Target, a GNAT family N-acetyltransferase from Bacillaceae: MSWFIKSFEELSTLELHKIYNERVKVFVVEQNCPYQEVDDHDPHALHVFKLEKENKISAYARIILDDEVCAFGRVLVTREFRHQGLGNELLEVVMNYIKSEINANKIKIEAQSHLESFYGAFGFNKVSNEYLEDGIPHITMVCNLENEKI

Starting design, a 91-residue minibinder: QSIPELIVKLRQASQIYRENIEELRDMRAASTDEIMRGGLQRYIEALQERIAEAQRVIAAAQADPSEENRQAAAEVLLKMYKALRHFESKL

A model of the two together, with the target as the first chain:
């Protein structure tokens, strides 16, 4: 039971199948939200996931680097493993990796407004007024990494 | 999609929204962070407003099964699906 961070090319076909299976299960099937979930970002992303016994995925996120700005998304915890602190653990893994391994100047996210203090604890600062994304309150938040690379 | 199919889907999406609202209320009740509490309240209100809109387009399509009312129901359903993409309380 351990965390993995792999580029698209480093994923085995079985790992990629599991990742897409869980993403579609959560974001399309559970949420009853029909859209093109598998997009063109995946081949150029880092894929962060935790494997449990029997190679079940329990948590996943993807990291996208665009020039010197890093982003992450597709954040999920699979149904069986929810409400056990894995969401926090996943974000710690993502943030530690970005800070230590990725040459980025900042991380930029589109966060739901109610999570401002949660992301704030990881060094994010609000940089926009609240806006609606698909009718849901959001803010843009940034974590500057340049001052941490001494 | 037919009006009866759209009404079924609107009701199903509304039920998912009610479940999400219940989770957001639990999160709000457990939080002492006023920024989080305020954001959760506005999120709950956004979902409630969408449910009310769904109820209105269902009633209109049942009363008058015109193409205009079918299209209005389909538009609300699409908005409901798009908002579901943002529900992350399941962490």
């Amino acid at each position: 039971m351990s965390w993995f961070i792999k580029s698209f090319e480093e994923l085995s076909t079985l790992e990629l199948h599991k990742i897409y299976n869980e993403r579609v299960k959560v974001f399309v099937v559970e949420q009853n939200c029909p859209y093109q979930e598998v997009d063109d970002h995946d081949p150029h992303a880092l894929h962060v996931f935790k494997l449990e016994k029997e190679n079940k995925i329990s948590a996943y996120a993807r990291i996208i680097l665009d020039d010197e700005v890093c982003a992450f998304g597709r954040v999920l915890v699979t149904r069986e493993f929810r409400h056990q602190g894995l969401g926090n653990e996943l974000l710690e893994v993502v943030m530690n990796y970005i800070k230590s391994e990725i040459n980025a100047n900042k991380i930029k996210i589109e966060a739901q407004s109610h999570l401002e203090s949660f992301y704030g604890a990881f060094g994010f600062n609000k940089v926009s007024n609240e806006y609606l994304e698909d009718g849901i309150p959001h803010i843009t938040m940034v974590c500057n990494l340049e001052n941490e690379k001494i | 999609q037919s009006i009866p199919e759209l009404i079924v889907k609107l009701r199903q999406a509304s039920q998912i929204y009610r479940e999400n609202i219940e989770e957001l209320r639990d999160m709000r009740a457990a939080s002492t962070d006023e920024i989080m509490r305020g954001g959760l309240q506005r999120y709950i209100e956004a979902l409630q407003e969408r449910i009310a809109e769904a109820q209105r387009v269902i009633a209109a399509a049942q009363a008058d099964p015109s193409e205009e009312n079918r299209q209005a129901a389909a538009e609300v359903l699409l908005k409901m699906y798009k908002a579901l993409r943002h529900f992350e309380s399941k962490l």

The site combined a nonpolar patch at target V75, L76 and V77, a stretch around target Q31 to Y35, and a surface running from target Q112 to S117 and E130 to H138. The binder met it with its second and third helices and nearby loops. All structures and binding effects here were computed, and experiments might disagree. Below, target residues are labelled as such; all others are the binder's.

Trial 1 made F87Y+L91Q. F87 grazed target Q31 and Q112, while L91 rested on target V75, L76 and V77. The pair was predicted to impair binding severely, and no reliable complex emerged. A polar amide may have suited that nonpolar patch poorly, though the added hydroxyl at 87 could also have mattered.

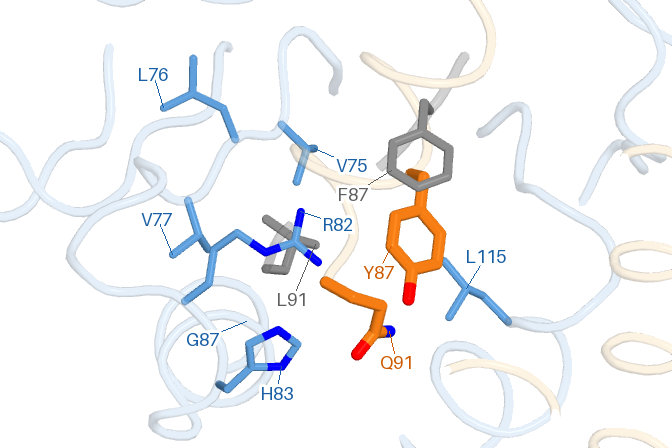
L91Q and F87Y near target V75, L76 and V77, with old side chains gray, new ones orange and target residues blue. Only one of the repeated predictions is pictured each time, with dashes for its possible hydrogen bonds; the text follows the consensus of the predictions, so the two can differ.

Trial 2 introduced G39T+L40H+A83V. G39 lay at the edge of target H114, L40 leaned on it, and A83 touched target I136. Predicted binding was greatly impaired, with the binder's placement uncertain. Branched side chains may have crowded positions 39 and 83, or histidine may have replaced leucine poorly.

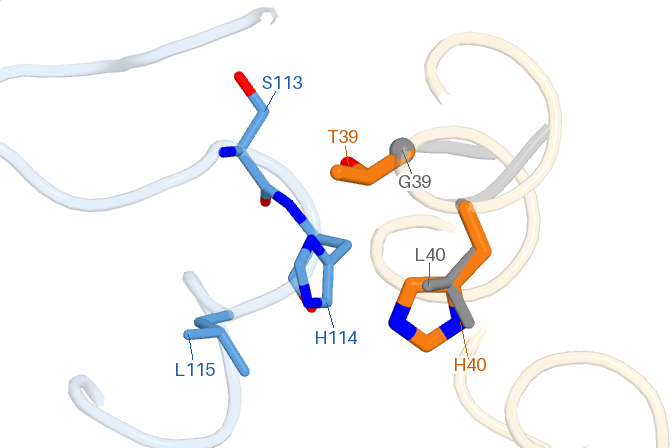
G39T and L40H, overlaid on the earlier pose, beside target H114.

In trial 3, L84A+F87M altered the leucine against target Q31 and the neighboring phenylalanine. Binding was predicted to stay about the same, so the starting design remained the running best. A84 touched target C33, M87 brushed target Q31, and L91 traded target L76 and V77 for target F118. Apparently neither original side chain was essential, at least with nonpolar replacements.

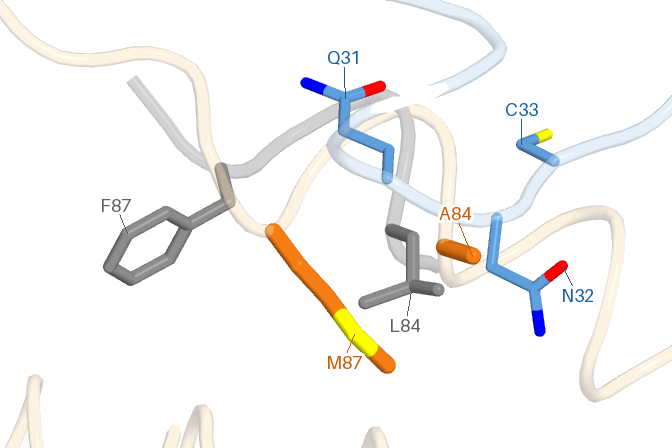
L84A and F87M beside target Q31, N32 and C33.

Trial 4 tested D33S+R85Q. D33 hydrogen-bonded to target S117; R85 lay against target C33 and Y35, near the like charge of target R74. A large impairment of binding was predicted, without a dependable structure. Any relief of repulsion was perhaps outweighed by the shorter reach of either replacement.

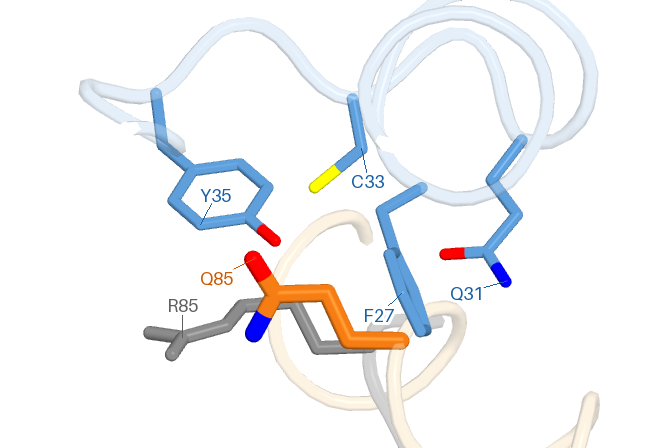
R85Q near target C33 and Y35.

Trial 5 combined V76L+E88N+K90S. V76 had no lasting target contact, E88 skimmed target Q112 and L115, and K90 lay against target R82, hydrogen-bonding to it through the backbone. These substitutions were predicted to improve binding greatly and were carried forward in the new running best. N88 hydrogen-bonded to the backbone of target V75, and S90 to that of target V77, while L76 stayed off the interface. Nearby, R85 now formed a salt bridge with target D134. Short polar side chains plausibly suited the exposed target backbone, and removing a lysine beside an arginine may have helped, but no substitution was tested alone.

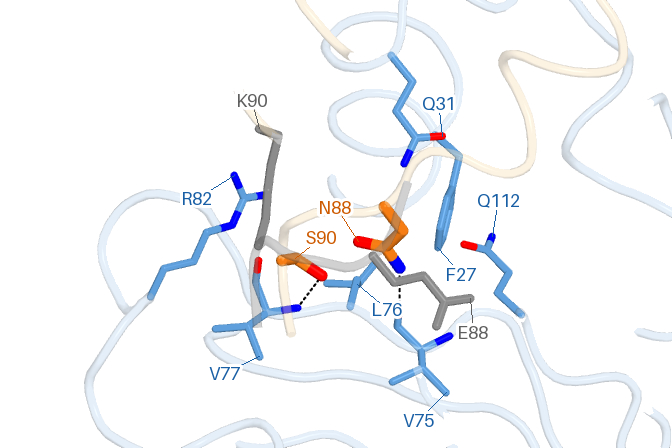
K90S and E88N near target V75, V77 and R82.

Trial 6 applied K82Q+H86Y. K82 touched target D134. H86 nestled among target E133, D134, I136 and H138, hydrogen-bonding to target D134 and H138 and, through the backbone, to target Q112. The changes were predicted to impair binding. Q82 still touched target D134, and Y86 kept the histidine's contacts except the hydrogen bond to target H138. That loss, or the removal of positive charge near an acid, could explain the setback.

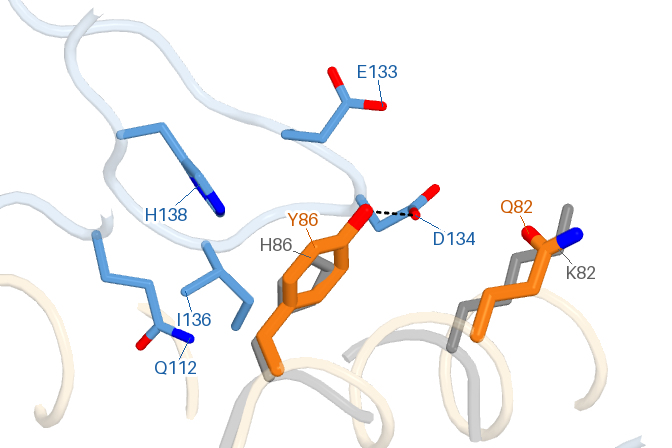
H86Y and K82Q beside target D134, I136 and H138.

Trial 7 made D33E+I35M+R85L, changing the partners of target S117, E116 and D134, respectively. Binding was predicted to be much impaired, and the complex could not be modelled with confidence. Leucine could not preserve the salt bridge of R85, although the longer side chains at 33 and 35 were also suspects.

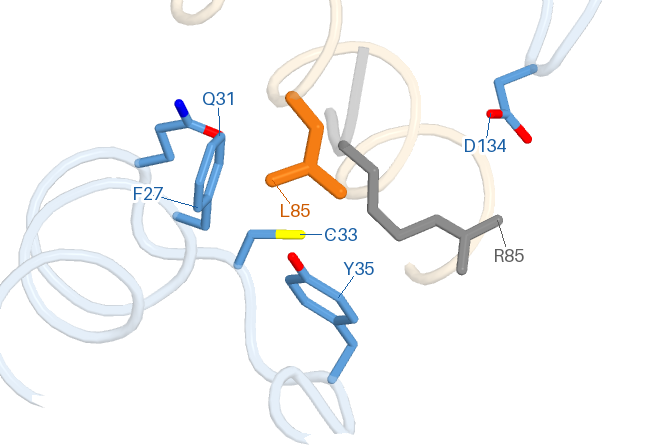
R85L near target C33, Y35 and D134.

In trial 8, L40H+H86N+F87T replaced the leucine on target H114, the histidine bonded to target D134 and H138, and the phenylalanine whose backbone now hydrogen-bonded to target Q31. The prediction was of sharply impaired binding, with no trustworthy arrangement. Asparagine may have been too small to reproduce the histidine's network, and two nonpolar side chains were lost besides.

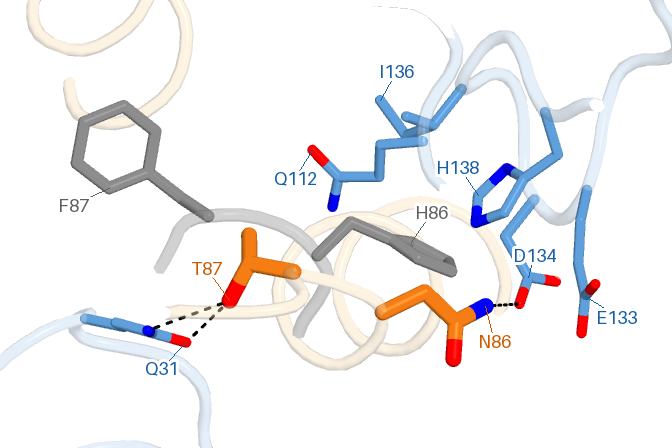
H86N and F87T near target Q31, D134 and H138.

Trial 9 introduced I35M+R42Y+A83K. I35 touched target E116, R42 made a salt bridge with target E130, and A83 sat against target I136. Together they were predicted to impair binding heavily, leaving the docking unresolved. Tyrosine gave up a charge pair, and lysine may have needed more room than position 83 offered.

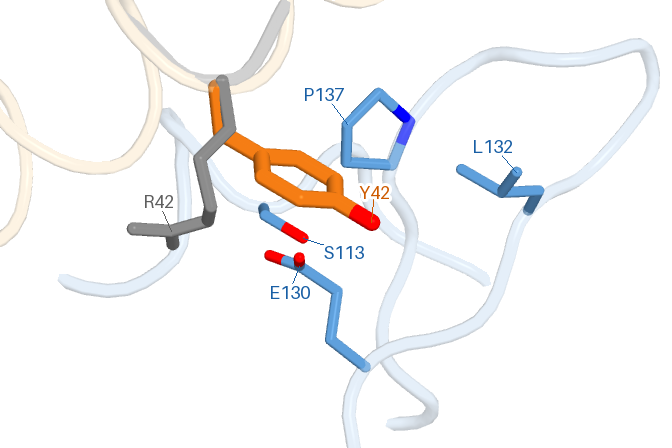
R42Y, overlaid on the earlier pose, near target E130 and P137.

Trial 10 tested D26E+R85S+H86Y. D26 made no regular target contact, whereas R85 and H86 both engaged target D134. Binding was predicted to be impaired. E26 remained clear of the target. S85 kept target Y35 but lost target C33 and the salt bridge, and Y86 again lacked the hydrogen bond to target H138. The recurrence suggested that histidine's ring nitrogens served this site better than a phenol.

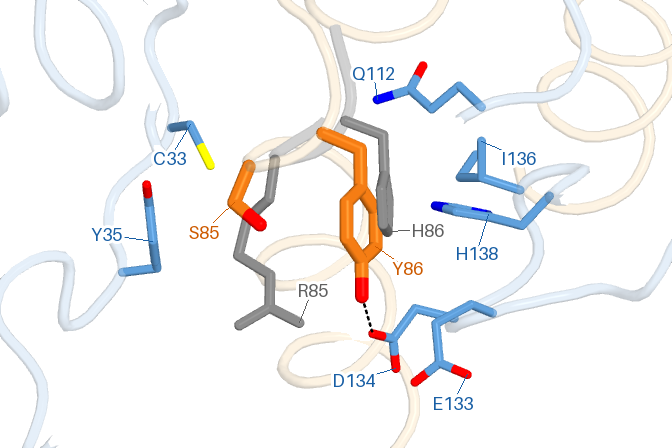
H86Y and R85S near target Y35, D134 and H138.

Trial 11 paired R42S+N88W, at the salt bridge to target E130 and the hydrogen bond to the backbone of target V75. A severe impairment of binding was predicted, and no convincing complex formed. Position 42 had again lost its charge, and tryptophan was possibly too bulky for the loop.

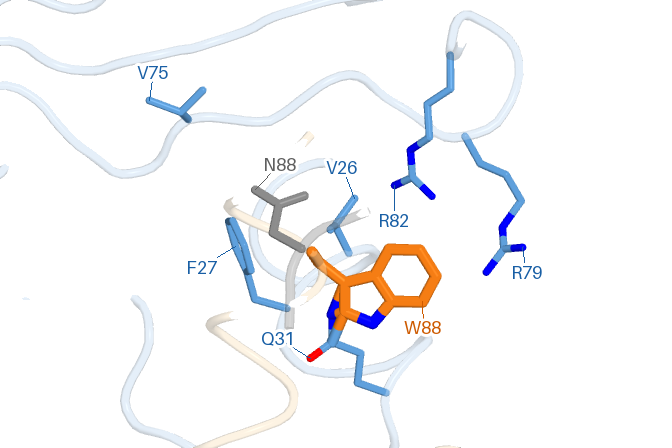
N88W near target F27, Q31 and V75.

Trial 12 made G39H+F87Y+N88I. G39 lay just beside target H114, while F87 and N88 hydrogen-bonded to target Q31 and V75, respectively. The set was predicted to impair binding greatly, with no settled binding mode. Isoleucine's side chain could not donate a hydrogen bond, and both other substitutions added bulk where space may have been limited.

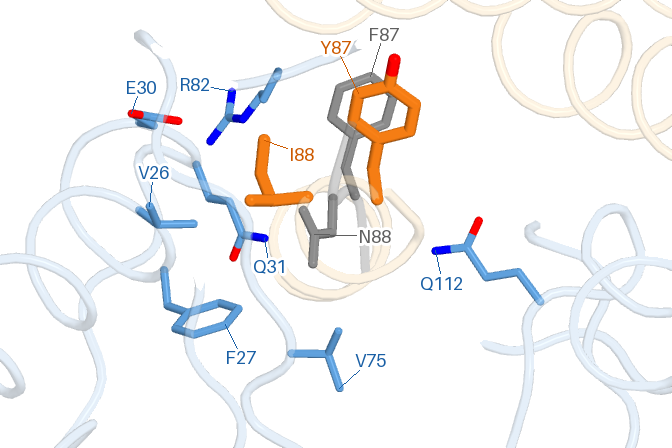
N88I and F87Y near target Q31 and V75.

In trial 13, A83D+L91F changed the residues resting on target I136 and V75. Predicted binding was strongly impaired, and the binder's position was unreliable. Aspartate would have brought negative charge near target D134, and a rigid ring may have fitted the nonpolar patch less well than leucine.

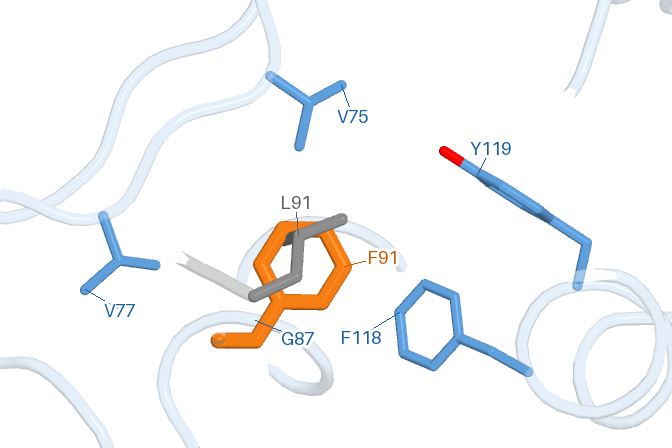
L91F near target V75, V77 and F118.

Trial 14 applied K79E+A83S, at a lysine on the fringe of target D134 and the alanine on target I136. These were predicted to impair binding. S83 kept the contact with target I136 and gained a hydrogen bond to the backbone of target D134, but E79 placed a like charge near that acid, and S90 lost its bond to target V77. Repulsion may have outweighed the new hydrogen bond, although serine itself could not be cleared.

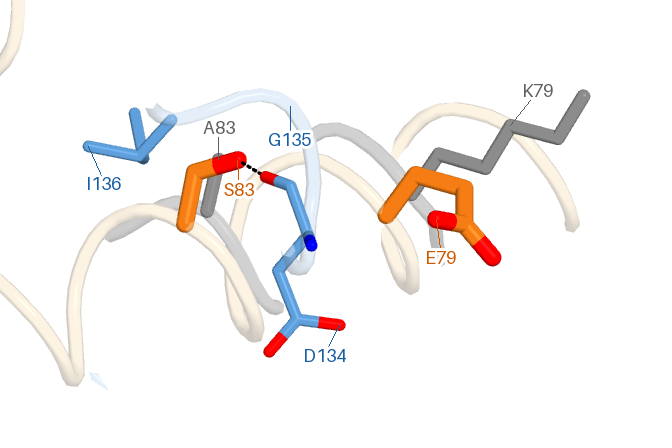
A83S and K79E beside target D134 and I136.

Trial 15 tested Y81I+F87N. Y81 touched target P34, and the backbone of F87 bonded to target Q31. Binding was predicted to be badly impaired, without a credible structure. Every variant with a more polar residue at 87 had fared similarly, unlike the methionine variant, hinting at a need for nonpolar character. Each, however, carried other substitutions.

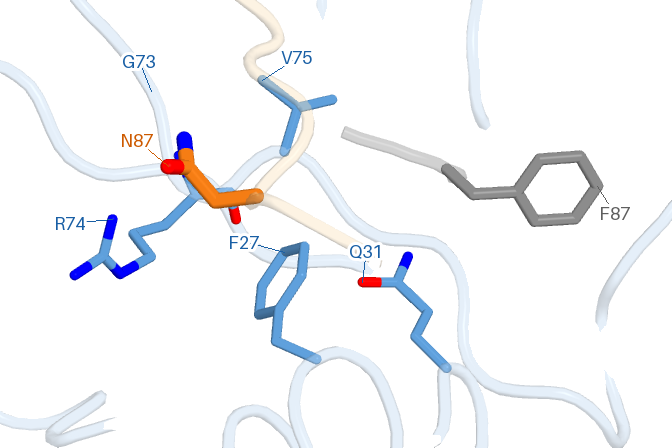
F87N, overlaid on the earlier pose, near target F27, Q31 and V75.

Trial 16 introduced N20R+M36Q. N20 had no persistent target contact, and M36 had lain against target H114 since trial 5. The pair was predicted to improve binding and became the running best. Q36 still touched target H114, and R20 stayed off the interface. L84 gained target N32, while the contacts of Y81, F87 and S90 with target P34, Q31 and R82, respectively, lapsed. These shifts did not clearly explain the gain.

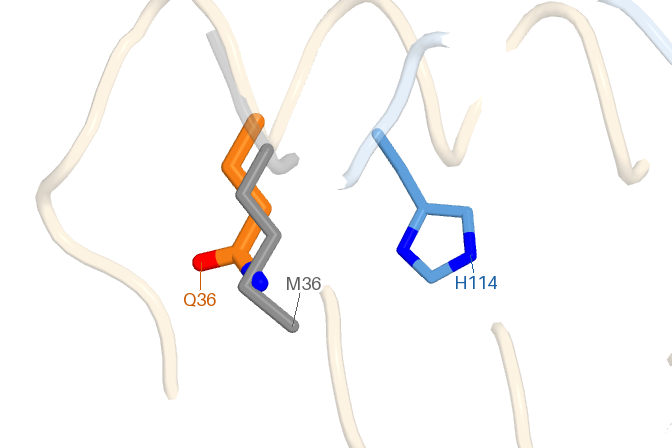
M36Q beside target H114.

The best design overall, V76L+E88N+K90S+N20R+M36Q, had a confidently modelled interface and was predicted to bind far better than the starting design: QSIPELIVKLRQASQIYRERIEELRDMRAASTDEIQRGGLQRYIEALQERIAEAQRVIAAAQADPSEENRQAAAELLLKMYKALRHFNSSL

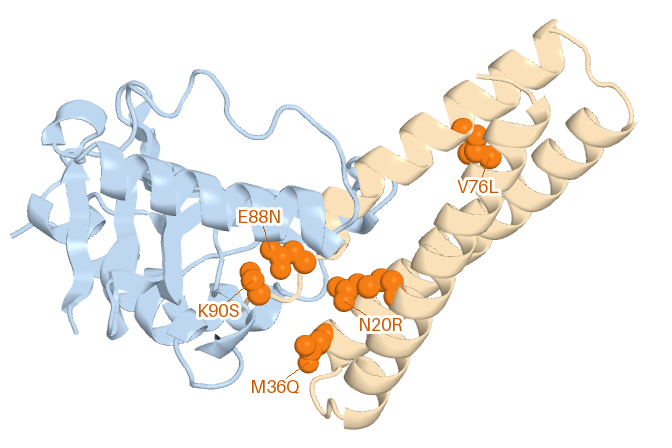
The final complex, with the target pale blue, the binder pale orange and side chains that differ from the start as orange spheres.

The predictions favored a binder that met the target's acids with positive charge, R42 at target E130 and R85 at target D134, and used H86 to link target D134 and H138. They favored small residues at 39 and 83, nonpolar ones at 87 and 91, and retention of D33, I35 and L40 along target H114 to S117. Short polar residues suited 88 and 90, though their partners shifted: in the final model, N88 touched target Q31 and S90 hydrogen-bonded to the backbone of target V75. The changes to avoid appeared to be added bulk at 39, 83, 88 or 91, loss of either salt bridge, replacement of H86, and negative charge near target D134. Because substitutions always came in groups, each preference remained an inference.